Engineer: The target is a bacterial 6-carboxy-5,6,7,8-tetrahydropterin synthase: MSTRIFRLTVDDHIMIAHSLQSPFFGPAQGLHGATLSIHATFERAGLDEHGVVMDIGEATGLLDQALAPLRYANLDERPEFEGTYSTTEKVIEHIAETLTSQLPEGHGLRALEVEAEEHPRARAEVRVELV

The starting binder is a nanobody, numbered sequentially rather than by an antibody scheme: DVQLVESGGGLVQPGGSLRLSCAASGDLSSFVMVGWYRQAPGKQRELVATITDDGRTYYADSVKGRFTISRDNAKNTVYLQMNSLRPEDTAVYYCNAVRLTGEYGFDFYWGQGTLVTVSS

Where does it sit?

Analyst: Every structure and outcome here is a prediction, not a measurement. Binder Val32 and Met33 in CDR1 and Val98, Leu100 and Phe106 in CDR3 gather around target Tyr72. In CDR2, Tyr58 rests on target Ala68 and Pro69, while Arg56 forms salt bridges with target Asp12 and Asp64, close to the target's like-charged Arg71.

Engineer: Does p.Arg56Lys with p.Leu100Lys cost us anything in binding?

Analyst: Yes, predicted binding drops sharply. The shorter Lys56 keeps target Asp64 but loses Asp12. Lys100 keeps target Met15 but leaves Tyr72, and binder Tyr104 stops resting on target Gly33. Either edit could be responsible.

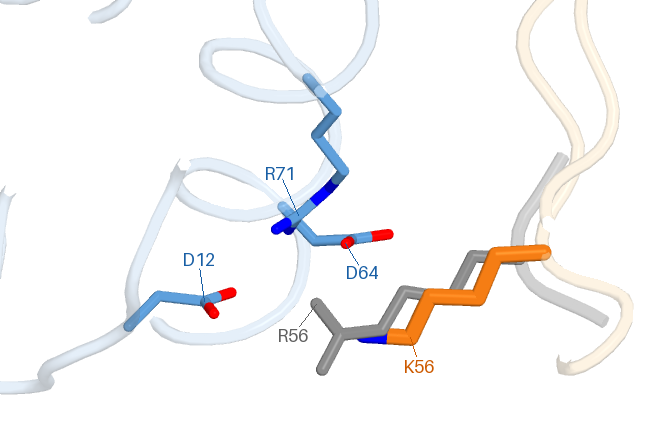
The p.Arg56Lys edit, old side chain gray and new orange, with target Asp12, Asp64 and Arg71 in blue. Each close-up shows one of several predicted models, with close polar atoms joined by dashes; the discussion ignores those that don't recur across predictions.

Engineer: How's binding affected by p.Val32Ile, p.Met33Tyr, p.Tyr58Ile and p.Val98Leu?

Analyst: Very negatively in the prediction, which cannot place the binder reliably. Enlarging three side chains around target Tyr72 may crowd it, while binder position 58 loses its ring.

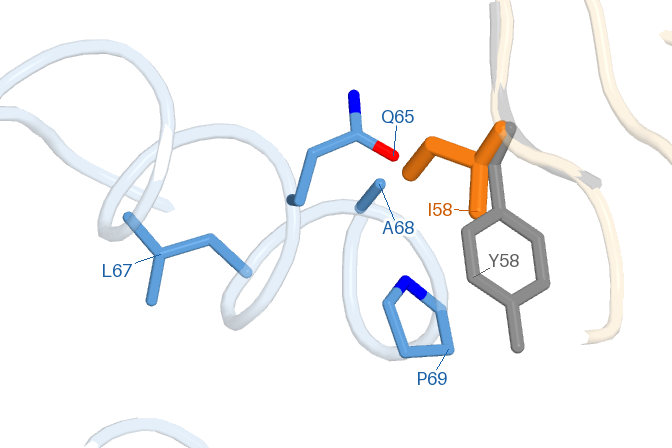
The p.Tyr58Ile edit, overlaid on the parent's pose, with target Gln65, Leu67, Ala68 and Pro69.

Engineer: Do p.Leu100Ile and p.Phe106Ile disrupt association?

Analyst: No, predicted association improves, and both enter the parent sequence. Ile100 touches only target Met15, while Ile106 keeps target Ala17 and Tyr72 but gives up Met15 and Ile16. Binder Gln44 also loses its hydrogen bond to target Glu82. These thinner contacts don't explain the gain.

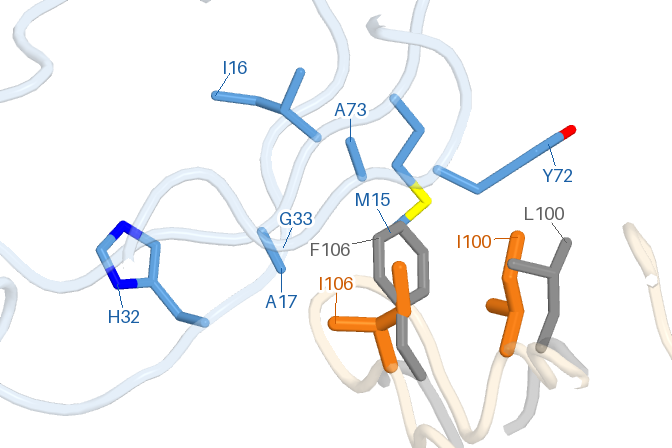
The p.Phe106Ile and p.Leu100Ile edits with target Met15, Ile16, Ala17 and Tyr72.

Engineer: What do p.Ile106Met and p.Phe108Trp do to the strength of the complex?

Analyst: They are predicted to strengthen it, and both carry forward. Flexible, unbranched Met106 regains target Met15 and Ile16. Nearby in CDR3, Trp108 keeps target Ala17 and Asn74, loses Ala73, and hydrogen-bonds to the Tyr72 backbone, which phenylalanine's ring cannot do. The backbone of binder Thr57 also gains a hydrogen bond to target Gln65. Both edits may contribute.

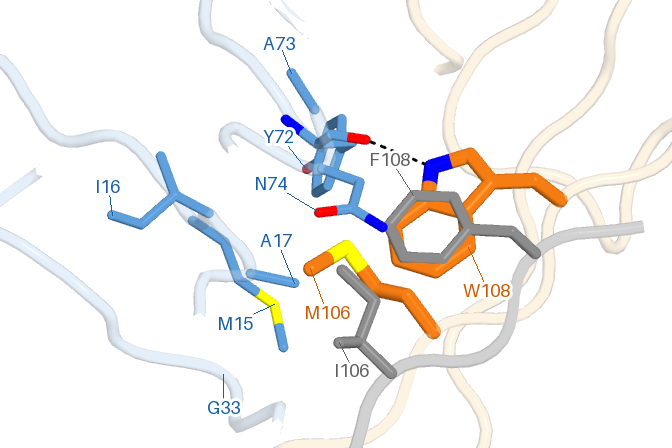
The p.Ile106Met and p.Phe108Trp edits with target Met15, Ile16, Ala17, Tyr72 and Asn74.

Engineer: Describe the change in predicted affinity from p.Ile100Lys and p.Gly105Gln.

Analyst: Predicted affinity holds about steady, and the parent sequence stays. Ile100 now touches target Met15 and Tyr72; lysine keeps only Met15, perhaps through its hydrocarbon stem. Binder position 105 just grazes Met15 either way. This tolerance casts suspicion on p.Arg56Lys in the first step, though the background differs.

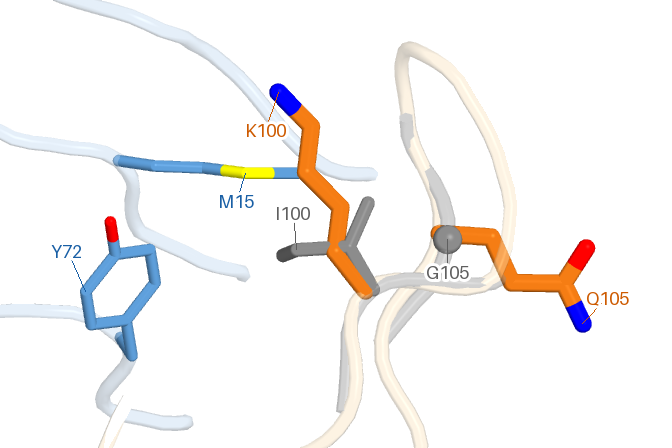
The p.Ile100Lys and p.Gly105Gln edits with target Met15 and Tyr72.

Engineer: Do p.Val32Ile and p.Tyr58Gly cost us any binding?

Analyst: Yes, much of the predicted binding is lost. The binder shifts, with residue 32 meeting target Met15 instead of Tyr72. Gly58 has no side chain to cover target Ala68 and Pro69, which plausibly removes an anchor.

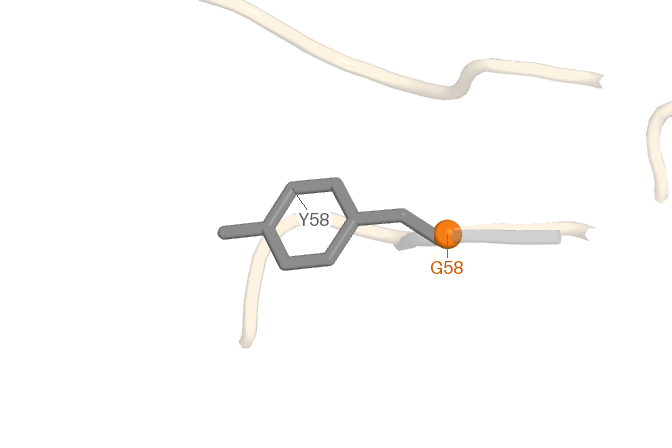
The p.Tyr58Gly edit, with the old binder overlaid on the new pose.

Engineer: How's binding affected by p.Arg56Tyr, p.Thr57Ala, p.Ile100Arg and p.Tyr104His?

Analyst: It is predicted to suffer badly, and no dependable arrangement emerges. Neutral tyrosine cannot replace arginine's salt bridges to target Asp12 and Asp64, but the other edits, facing target Gln65, Met15 and Gly33, may also matter.

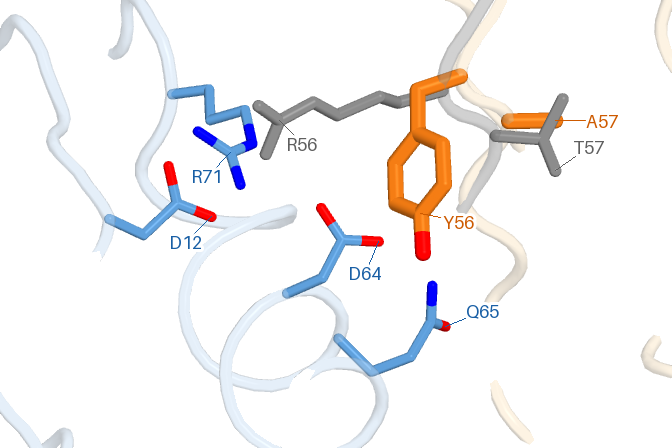
The p.Arg56Tyr and p.Thr57Ala edits, overlaid on the parent's pose, with target Asp12, Asp64, Gln65 and Arg71.

Engineer: Do p.Arg56Met and p.Val98Asn disrupt association?

Analyst: Yes, modelled association is severely disrupted, leaving the binder's position uncertain. Met56 offers the target's aspartates length without charge, and Asn98 puts a polar amide where valine meets target Tyr72. Either could hurt.

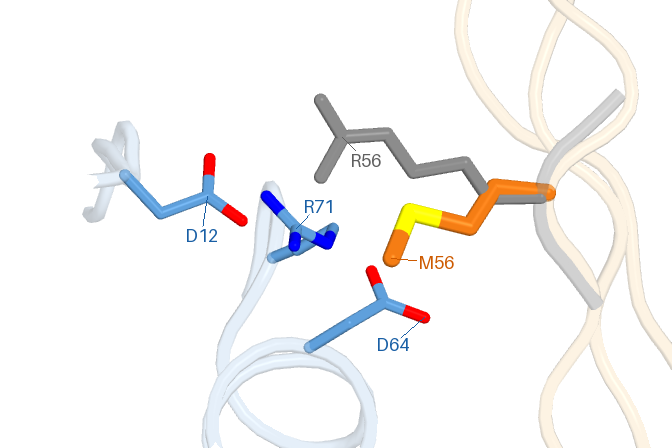
The p.Arg56Met edit, overlaid on the parent's pose, with target Asp12, Asp64 and Arg71.

Engineer: What do p.Arg56Tyr, p.Tyr58Val, p.Tyr104Asn and p.Trp108Leu do to the complex?

Analyst: They are predicted to weaken it greatly, with no trustworthy structure to inspect. The step removes the charge facing target Asp64 and the rings against target Pro69, Gly33 and Asn74, so the blame cannot be assigned.

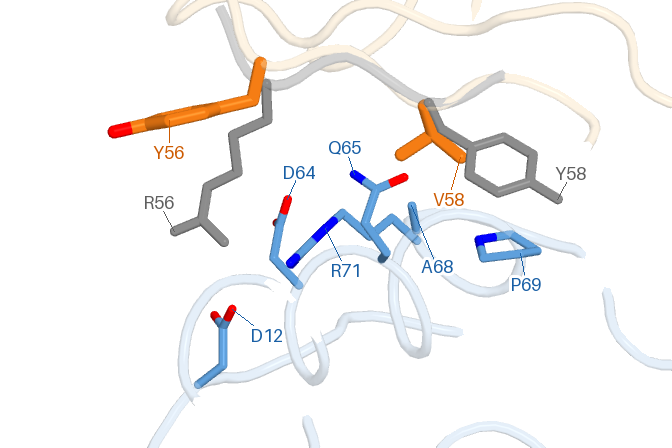
The p.Tyr58Val and p.Arg56Tyr edits, overlaid on the parent's pose, with target Asp12, Asp64, Ala68 and Pro69.

Engineer: Describe the change in predicted affinity from p.Met33Leu, p.Thr52Leu, p.Ile100Leu and p.Tyr104Asp.

Analyst: Predicted affinity rises, and all four join the parent sequence. In CDR2, Leu52 lies against target Arg71 and Tyr72, where threonine only brushes Arg71. In CDR3, Asp104 keeps target Gly33, adds Ala34 and hydrogen-bonds to Thr35, a natural role for a carboxylate. Leu33 keeps target Tyr72 but leaves Arg71, and Leu100 matches isoleucine's contacts. Binder positions 52 and 104 are plausible contributors, though neither is isolated. Binder Arg56 loses its bridge to target Asp12, so that bridge seems dispensable.

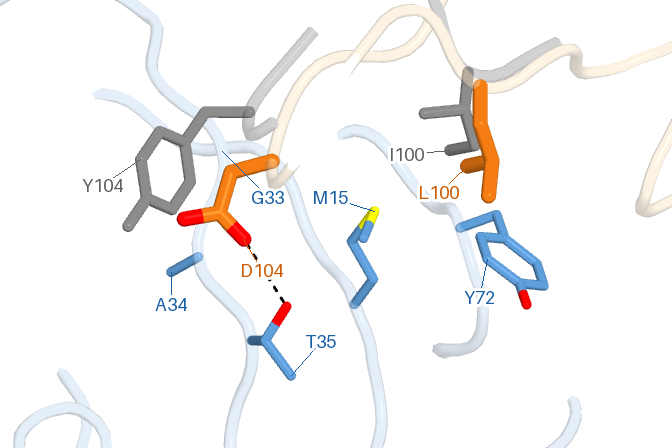
The p.Tyr104Asp and p.Ile100Leu edits with target Met15, Gly33, Ala34, Thr35 and Tyr72.

Engineer: Do p.Arg56Lys and p.Tyr58Ser cost us anything?

Analyst: Yes, predicted binding declines. Lys56 still pairs with target Asp64, but little Ser58 loses target Pro69 and scarcely reaches Ala68. The bond from binder Thr57 to target Gln65 goes too. With the charge preserved, the missing ring is a reasonable suspect.

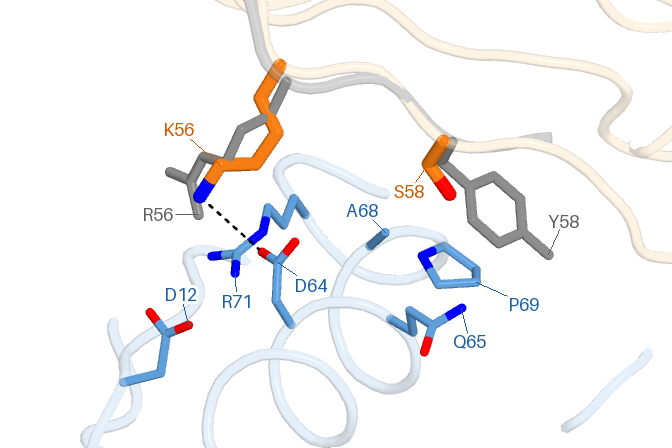
The p.Arg56Lys and p.Tyr58Ser edits with target Asp64, Gln65, Ala68 and Pro69.

Engineer: How's binding affected by p.Tyr58Ala and p.Val98Ile?

Analyst: Very negatively, as modelled. Ile98 still meets target Tyr72, but Ala58 only skims target Ala68. Binder Leu52, Thr57 and Asp104 lose target Tyr72, Gln65 and Ala34, respectively. Binder Arg56 regains target Asp12, apparently without compensating.

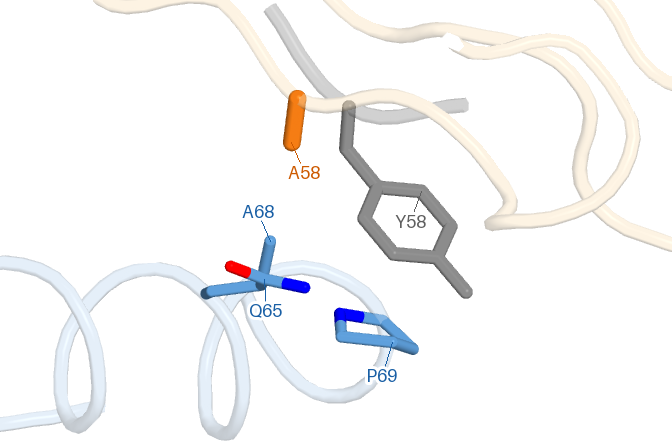
The p.Tyr58Ala edit with target Gln65, Ala68 and Pro69.

Engineer: Do p.Tyr58Thr and p.Val98Leu disrupt association?

Analyst: Yes, predicted association is heavily disrupted. Leu98 keeps target Tyr72 and Thr58 keeps target Ala68, but target Pro69 loses both binder residue 58 and framework Leu47. Binder Leu52 parts from target Arg71, and binder Thr57 from target Gln65. Threonine may be too short to span this helical surface.

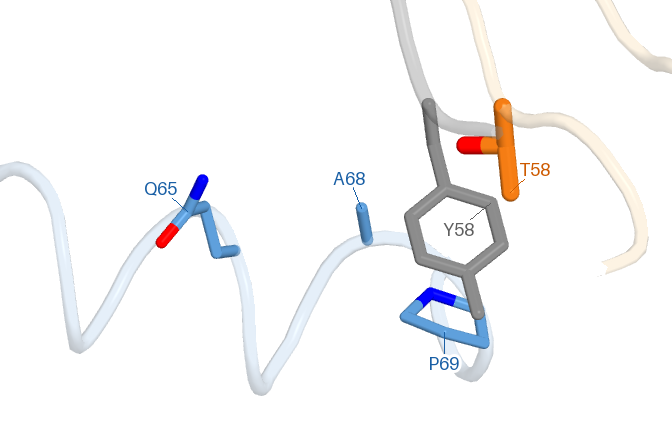
The p.Tyr58Thr edit with target Gln65, Ala68 and Pro69.

Engineer: What do p.Tyr58Ser and p.Leu100Phe do to the strength of the complex?

Analyst: They sharply reduce its computed strength, and the binder's placement is unresolved. Serine again removes the ring over target Pro69, while rigid phenylalanine may fit poorly by target Met15 and Tyr72.

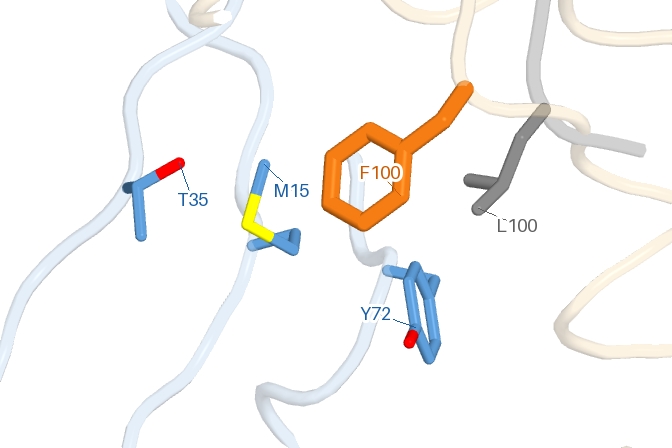
The p.Leu100Phe edit with target Met15, Thr35 and Tyr72.

Engineer: Describe the change in predicted affinity from p.Arg56Phe and p.Val98Ile.

Analyst: Predicted affinity falls steeply. Phe56 leans on target Asp64 and Ala68 but cannot form a salt bridge. Ile98 keeps target Tyr72, yet the hydrogen bonds from binder Trp108 and Thr57 disappear. Lost charge, added bulk or both could be the cause.

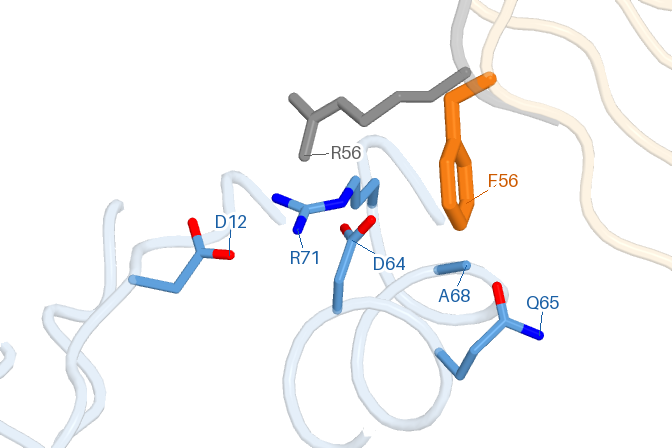
The p.Arg56Phe edit with target Asp12, Asp64, Ala68 and Arg71.

Engineer: Do p.Leu52Ser and p.Tyr58Leu cost us any binding?

Analyst: Yes, the predicted loss is large. Ser52 lets go of target Arg71 and Tyr72. Leu58 still covers target Ala68 and Pro69, but binder Leu47, Thr57 and Val98 lose target Pro69, Gln65 and Tyr72, respectively. Shrinking residue 52 may be costly, or leucine may be a poor substitute for the ring.

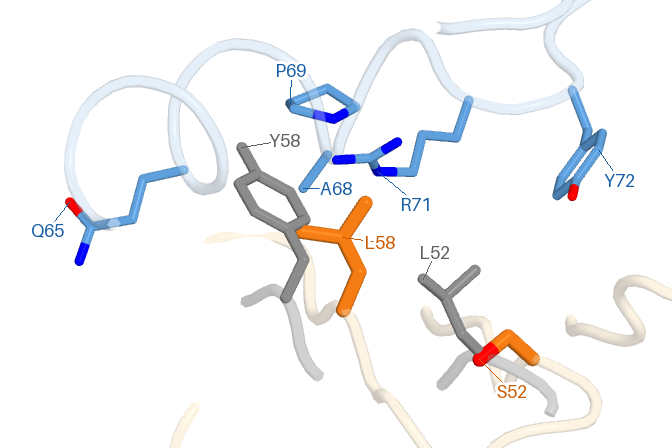
The p.Tyr58Leu and p.Leu52Ser edits with target Ala68, Pro69, Arg71 and Tyr72.

Engineer: Which design comes out best?

Analyst: The one carrying p.Met33Leu, p.Thr52Leu, p.Tyr104Asp, p.Phe106Met and p.Phe108Trp, with position 100 back at leucine. Its interface is confidently modelled, and it is predicted to bind far better than the start: DVQLVESGGGLVQPGGSLRLSCAASGDLSSFVLVGWYRQAPGKQRELVATILDDGRTYYADSVKGRFTISRDNAKNTVYLQMNSLRPEDTAVYYCNAVRLTGEDGMDWYWGQGTLVTVSS

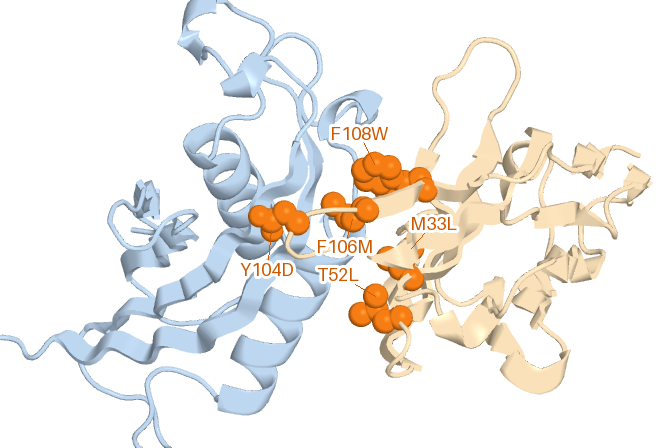
The final complex, target pale blue and binder pale orange, with side chains that differ from the start as orange spheres.

Engineer: What does this target want from a binder?

Analyst: The predictions favor hydrophobic side chains around target Tyr72, supplied by binder Val32, Leu33, Leu52, Val98 and Leu100. In CDR3, they favor flexible Met106 along target Met15 to Ala17, Trp108 bonding to the target's Tyr72 backbone, and a small acceptor, Asp104, beside target Thr35. In CDR2, they favor positive Arg56 opposite target Asp64 and aromatic Tyr58 over target Ala68 and Pro69, with the Thr57 backbone between them bonding to target Gln65.

They argue against replacing binder Arg56 or Tyr58, or enlarging Val32 or Val98, since every variant doing so fares worse. Those edits always come with others, so each position's share remains an inference.